Engineer: The target is a DNA-binding MarR family transcriptional regulator from Micromonosporaceae: MLFHQAAAARLGLSAGDLKTLELIAVDGPFSASELARRTGLTAAGITSVVGRLAAGGFVVRETDPADRRRAIIRATDTERPELAETFARLGQALGGVITEYEPAEQAAIVSYLHRMIEVLREQTIRLGSDPR

The starting binder is a nanobody, numbered sequentially along its chain: QVQLVESGGGLVQAGGSLRLSCAASGADSRFRVMTWFRQAPGKEREFVAAVFALGNIKTYLPSVKGRFTISRDNAKNTVYLQMSSLKPEDTAVYYCGGSHDSIAFFLKSPDYWGQGTQVTVSS

How does it sit?

Analyst: Its CDR2 loop lies against the target's helices around Leu21 and Phe87, CDR1 reaches the target's Glu22 and Val26, and CDR3 covers a hydrophobic surface including the target's Leu94 and Ile117. Every structure and effect on binding here is computed, not measured in an experiment.

Engineer: The binder's Arg32 and Lys58 form salt bridges with the target's Glu22 and Glu79, while its Leu54 touches the target's Leu18, Leu21 and Glu22. Should R32Y+L54K+K58Y bind worse than the starting design?

Analyst: Yes, it is predicted to be far worse, and no reliable pose emerges. Removing both salt bridges while placing a charge beside leucines may be responsible, though the effects cannot be separated.

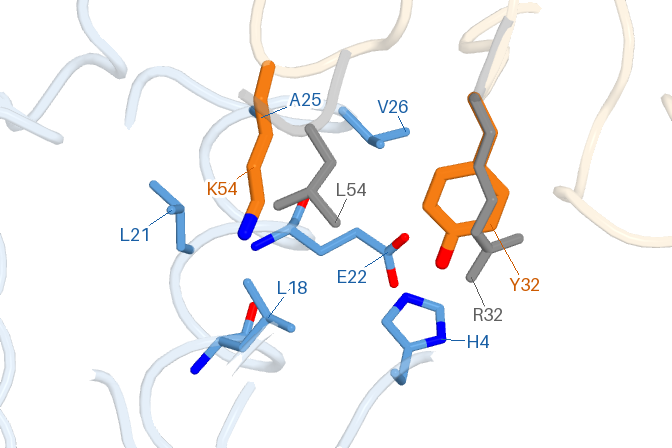
L54K and R32Y are overlaid on the starting pose near the target's Leu18, Leu21 and Glu22, with old side chains gray, new ones orange and target residues blue. Here and below, any dashes link polar atoms that lie close in one sampled model; the description keeps to bonds found in a majority of the models.

Engineer: The binder's Gly55 only grazes the target's Thr78, Glu79 and Arg80. How would binding shift with G55F?

Analyst: It is predicted to strengthen, making this the current lead. The new ring meets the target's Ala8, Leu18, Leu21, Phe58 and Leu83, probably filling a hydrophobic pocket that glycine leaves empty.

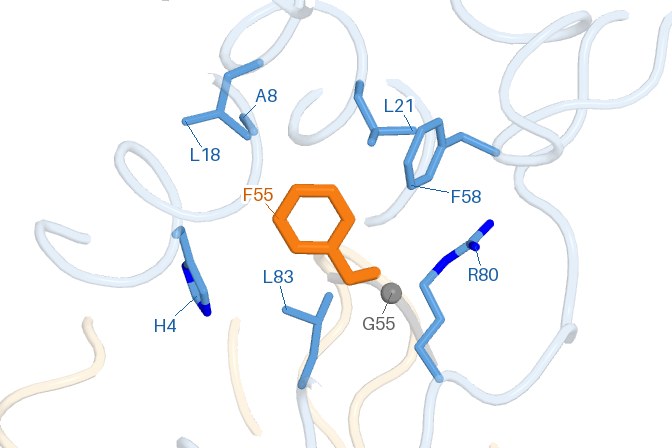
G55F is shown among the target's Leu18, Leu21, Phe58 and Leu83.

Engineer: The binder's Arg30 rests on the target's Val26. Could R30N give a tighter hold?

Analyst: No, the modelled hold is looser, so arginine stays. Asparagine keeps that contact and adds a hydrogen bond to the target's Asp27, so the contacts don't explain the loss.

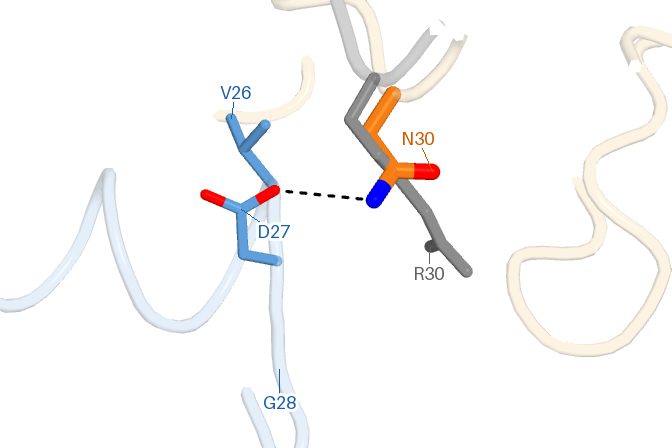
R30N appears beside the target's Val26, Asp27 and Gly28.

Engineer: The binder's Phe52 and Ile103 touch the target's Phe87 and Ile117, respectively, and its Ser109 skims the target's Val110 and His114. Is F52Y+I103L+S109P likely to strengthen binding?

Analyst: No, it is expected to weaken it. The binder's Tyr52 and Leu103 keep those partners, but Pro109 has no lasting contact, and its Leu54 leaves the target's Leu18. Proline may constrain CDR3, or the added hydroxyl may suit its hydrophobic surroundings poorly.

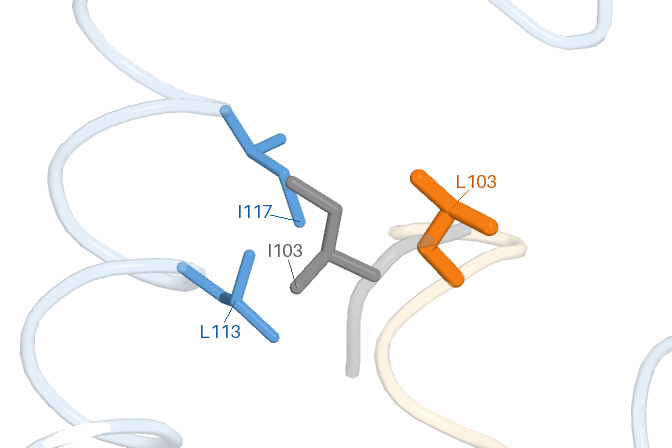
I103L is shown with the target's Leu113 and Ile117.

Engineer: The binder's Thr59 hardly reaches the target's Ala84, Phe87 and Ala88. Would T59W compromise the hold?

Analyst: Unlikely; the predicted hold stays about the same, and the current lead stands. Tryptophan lies against the target's Ala88 and Gly91, but the binder's Leu107 loses the target's Leu113, perhaps offsetting the gain.

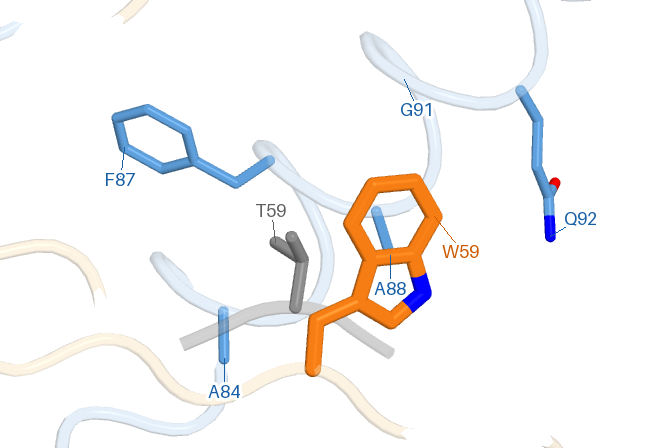
T59W appears near the target's Phe87, Ala88 and Gly91.

Engineer: The binder's Asp28 and Met34 have no stable target contact, while its Arg32 pairs with the target's Glu22. Should D28G+R32K+M34N bind worse than the current lead?

Analyst: No, it is predicted to bind better and becomes the current lead. Lysine preserves the salt bridge, and the other new residues still lack steady partners. The contacts don't reveal which mutation helps, or why.

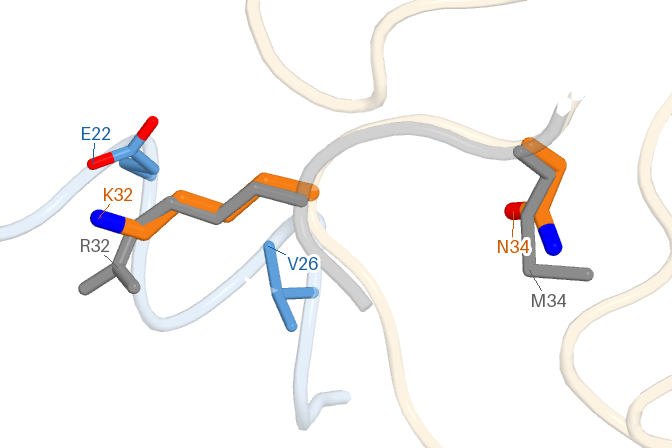
R32K and M34N are shown with the target's Glu22 and Val26.

Engineer: How would binding shift with S109K, where the binder's serine brushes the target's Val110 and His114?

Analyst: It is not expected to shift much, so serine stays. Lysine finds no steady partner and may face solvent. The binder's Leu107 loses the target's Leu113, apparently at little cost.

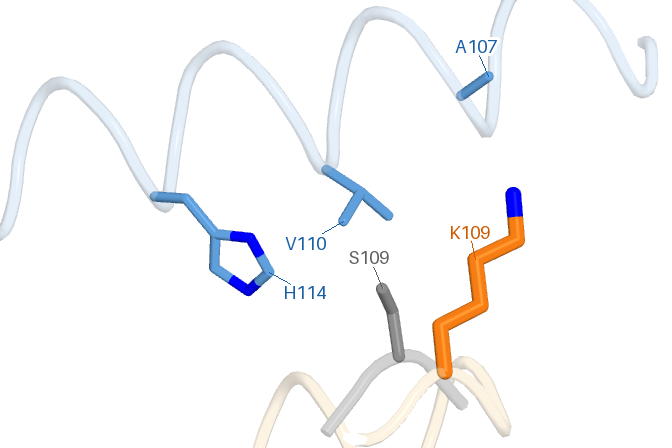
S109K appears with the target's Val110 and His114.

Engineer: The binder's Ala53 touches the target's Ala25 and Val26, Asn56 hydrogen-bonds to the target's Asp77 backbone, and Ser102 grazes the target's His4. Could A53L+N56R+S102Y tighten the hold?

Analyst: No, a looser hold is predicted. Leucine keeps alanine's partners, and tyrosine touches the target's Phe3 and hydrogen-bonds to its Glu22. Arginine stays against the target's Asp77 but loses the backbone bond, which may outweigh those additions.

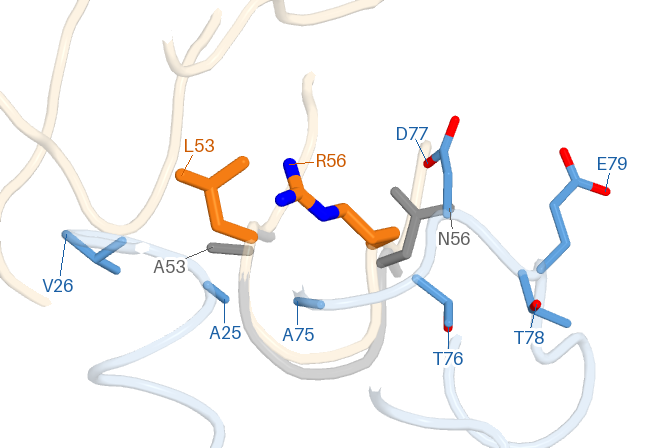
N56R and A53L are shown by the target's Ala25, Val26 and Asp77.

Engineer: The binder's Phe55 now sits among the target's Leu11, Leu13, Leu18, Leu21, Phe58 and Leu83. The binder's Phe106 covers the target's Leu90, Gly91 and Leu94, while its Ser102 hardly engages. Is F55Q+S102R+F106T likely to strengthen binding?

Analyst: No, computed binding weakens. Glutamine hydrogen-bonds to the target's Arg80, and arginine bonds with the target's His4 and Glu22. But glutamine touches less of the pocket, and threonine retains only the target's Gly91. The polar gains probably cannot replace the hydrophobic packing.

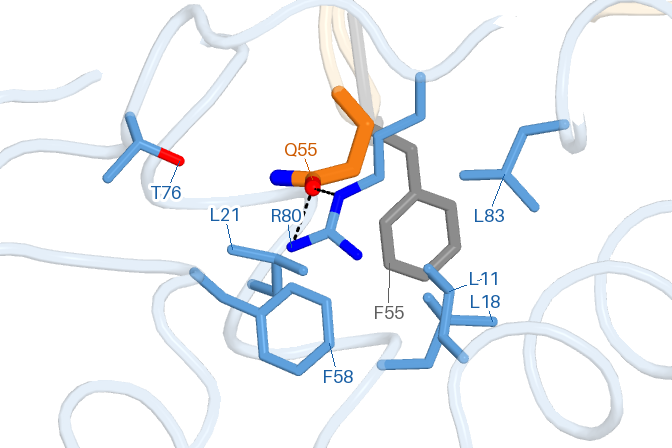
F55Q appears among the target's Leu11, Phe58, Arg80 and Leu83.

Engineer: The binder's Leu54 meets the target's Leu18, Leu21 and Glu22, Asn56 bonds to the target's Asp77, and Asp101 skims the target's Ile117 and Arg121. Would L54F+N56P+D101G compromise the hold?

Analyst: Yes, the predicted loss is large. Phenylalanine reaches the target's His4 and Phe87 but leaves its Leu18, proline cannot donate the backbone hydrogen bond, and glycine only grazes the target's Arg121. Neighboring binder residues also lose contacts, suggesting that CDR2 fits less well.

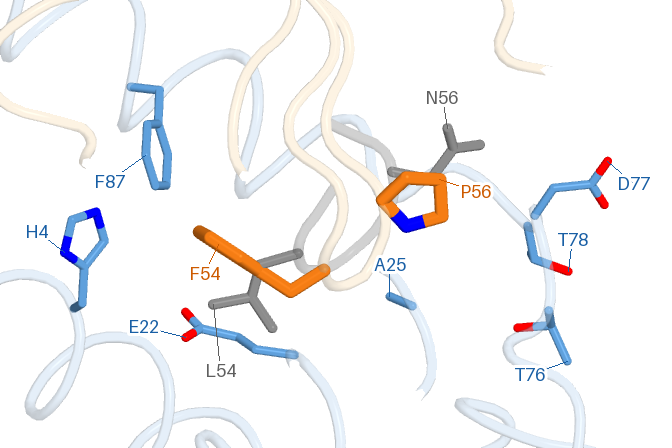
L54F and N56P are shown near the target's His4, Glu22, Asp77 and Phe87.

Engineer: A53R+F55H+N56S replaces the binder's alanine against the target's Ala25 and Val26, its pocket phenylalanine, and its asparagine bonded to the target's Asp77. Should this candidate bind worse than the current lead?

Analyst: Yes, far worse by prediction. There is no dependable pose to inspect, but a bulky charge, a more polar ring and a shorter hydrogen-bond donor could together unseat CDR2.

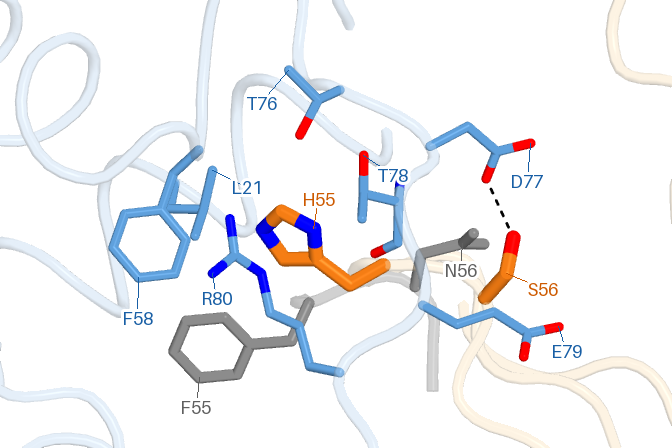
F55H and N56S appear with the target's Leu21, Phe58 and Asp77.

Engineer: The binder's Asp101 only brushes the target's Ile117 and Arg121. How would binding shift with D101N?

Analyst: Predicted binding hardly moves, so the current lead stays. Asparagine settles against the target's Ile117, while the binder's Phe55 loses the target's Leu13. Removing the charge alone seems insufficient.

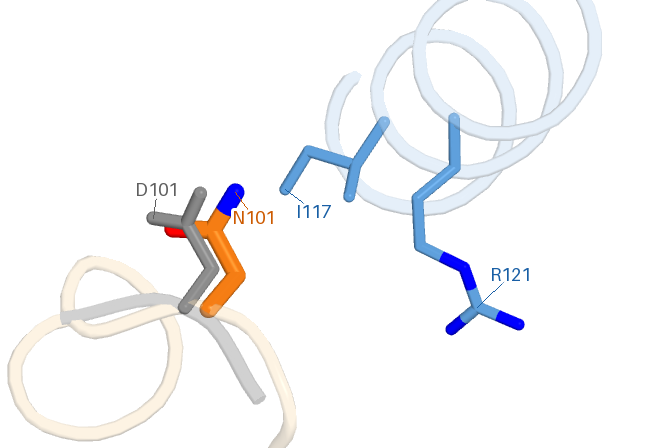
D101N is shown beside the target's Ile117 and Arg121.

Engineer: Could S109D tighten the hold, given the binder serine's faint contact with the target's Val110 and His114?

Analyst: No, the modelled hold stays similar, and the mutation is not kept. Aspartate touches the target's His114, and the binder's Leu54 gains the target's His4. With either charge tolerated, this position looks peripheral.

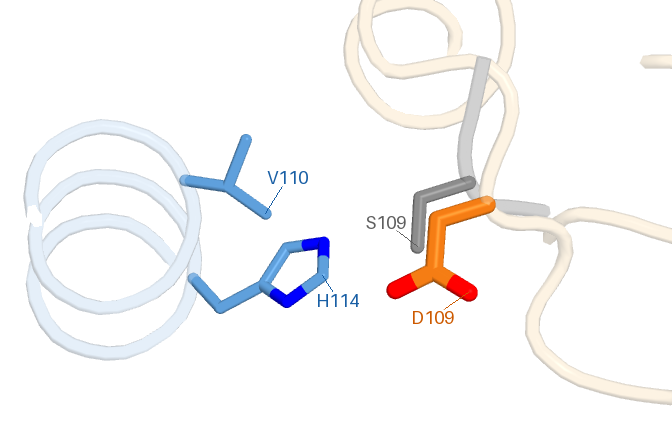
S109D appears next to the target's Val110 and His114.

Engineer: K32Y+F106V+S109L changes that same serine, the lysine paired with the target's Glu22, and the ring covering the target's Leu90, Gly91 and Leu94. Is it likely to strengthen binding?

Analyst: No, weaker binding is predicted. Tyrosine replaces the salt bridge with a hydrogen bond, and valine keeps only the target's Leu94. Those losses probably outweigh additions such as the new leucine's contact with the target's Val110.

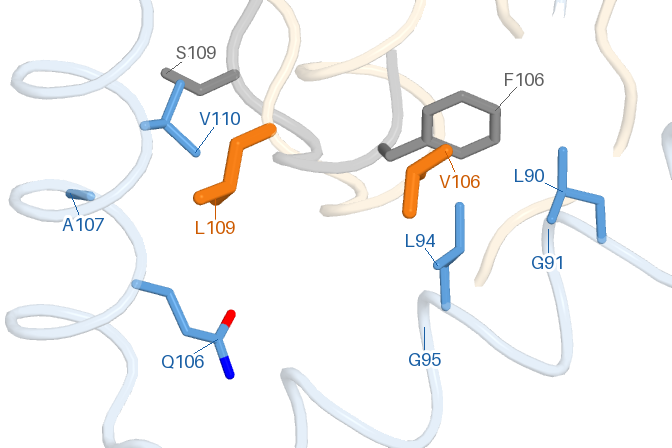
F106V and S109L are shown with the target's Leu90, Leu94 and Val110.

Engineer: The binder's Phe55 occupies the target's leucine-rich pocket. Would F55L compromise the hold?

Analyst: Unlikely; the computed hold is about the same, though the current lead keeps phenylalanine. Leucine touches the target's Leu11, Leu21, Phe58 and Arg80, suggesting that hydrophobic bulk matters more here than aromaticity.

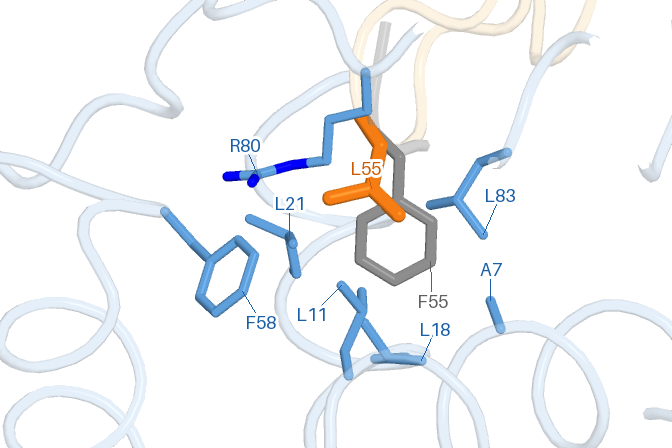
F55L appears among the target's Leu11, Leu21, Phe58 and Arg80.

Engineer: The binder's Leu54 lies against the target's Leu18, Leu21 and Glu22, Ile57 against the target's Leu83, Ala84 and Phe87, and Asp111 just reaches the target's His114. Should L54S+I57L+D111N bind worse?

Analyst: Yes, it is predicted to fall behind the current lead. The binder's Leu57 and Asn111 keep the old contacts, while Ser54 trades its packing for a hydrogen bond to the target's Glu22. That trade is a plausible cause, but it is not isolated.

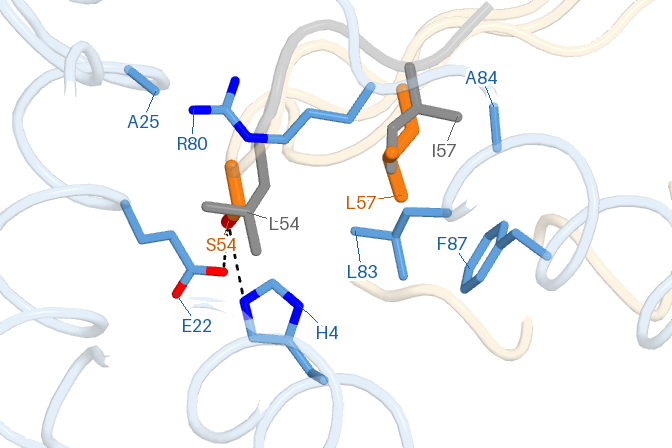
I57L and L54S are shown near the target's Glu22, Leu83 and Phe87.

Engineer: The binder's Phe31 and Ser102 graze the target's Val26 and His4, respectively, and its Phe55 fills the pocket. How would binding shift with F31G+F55Y+S102P?

Analyst: It is expected to weaken greatly. Tyrosine stays in the pocket, losing the target's Leu11 and Leu13 and gaining its Phe87, while the other positions remain marginal. Burying a hydroxyl may be costly, and glycine and proline may disturb their loops, but contacts alone don't explain so large a drop.

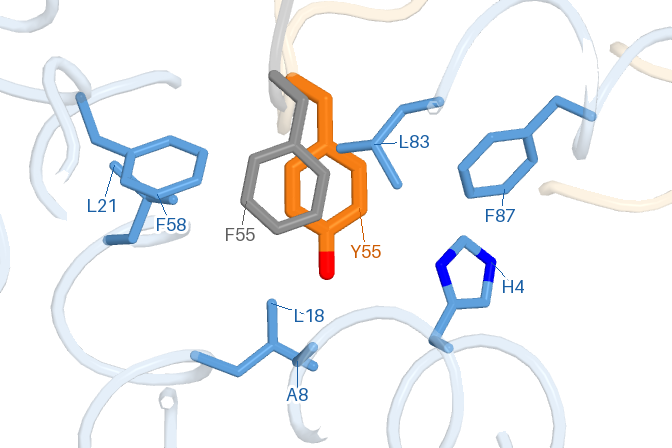
F55Y appears among the target's Leu18, Leu21, Phe58 and Phe87.

Engineer: The binder's Phe52 touches the target's Phe87, Thr59 skims that same helix, and Asp101 brushes the target's Ile117 and Arg121. Could F52L+T59V+D101L give a tighter hold?

Analyst: Yes, a tighter hold is predicted, and this becomes the current lead. The binder's Leu52 keeps the target's Phe87, Val59 has no steady partner, and Leu101 lies against the target's His114 and Ile117. The binder's Phe55 also reaches the target's Phe87, although some contacts elsewhere are lost. Added hydrophobic packing may help, but no single mutation can take credit.

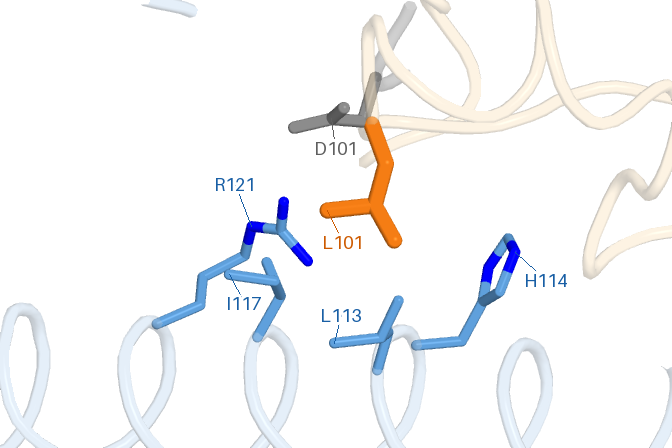
D101L is shown with the target's His114, Ile117 and Arg121.

Engineer: Which design is best overall?

Analyst: The one carrying D28G+R32K+M34N+F52L+G55F+T59V+D101L, predicted to bind far better than the start, with a confidently modelled interface: QVQLVESGGGLVQAGGSLRLSCAASGAGSRFKVNTWFRQAPGKEREFVAAVLALFNIKVYLPSVKGRFTISRDNAKNTVYLQMSSLKPEDTAVYYCGGSHLSIAFFLKSPDYWGQGTQVTVSS

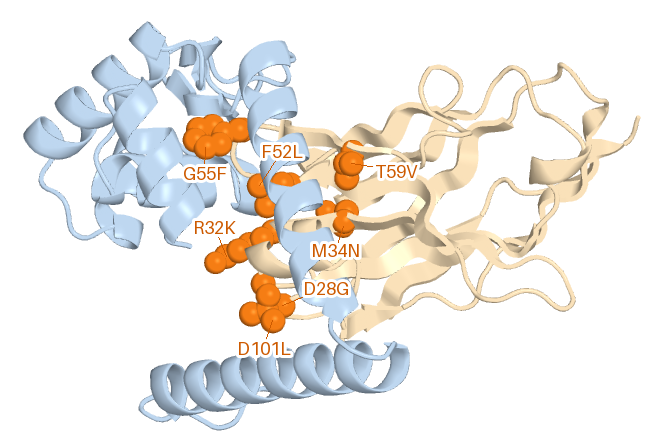
The whole final complex has the target in pale blue, the binder in pale orange, and side chains that differ from the start as orange spheres.

Engineer: What does this target want from a binder?

Analyst: The predictions favor a hydrophobic CDR2. The clearest evidence is at binder position 55, where phenylalanine or leucine suits the pocket around the target's Leu21 and Phe58. The binder's Leu52, Ala53, Leu54 and Ile57 extend that surface. In CDR3, they favor Phe106 against the target's Leu90 and Leu94, and possibly Leu101 against the target's Ile117.

Around this core, they favor the binder's Arg30, a positive residue at 32 facing the target's Glu22, and Asn56 bonded to the target's Asp77 backbone. Single changes at binder positions 59 and 109 offer little. The predictions argue against polar residues at binder positions 54 and 55, smaller ones at 106, and prolines in these loops, although those warnings all come from combined mutations. New hydrogen bonds do not appear to repay lost hydrophobic packing.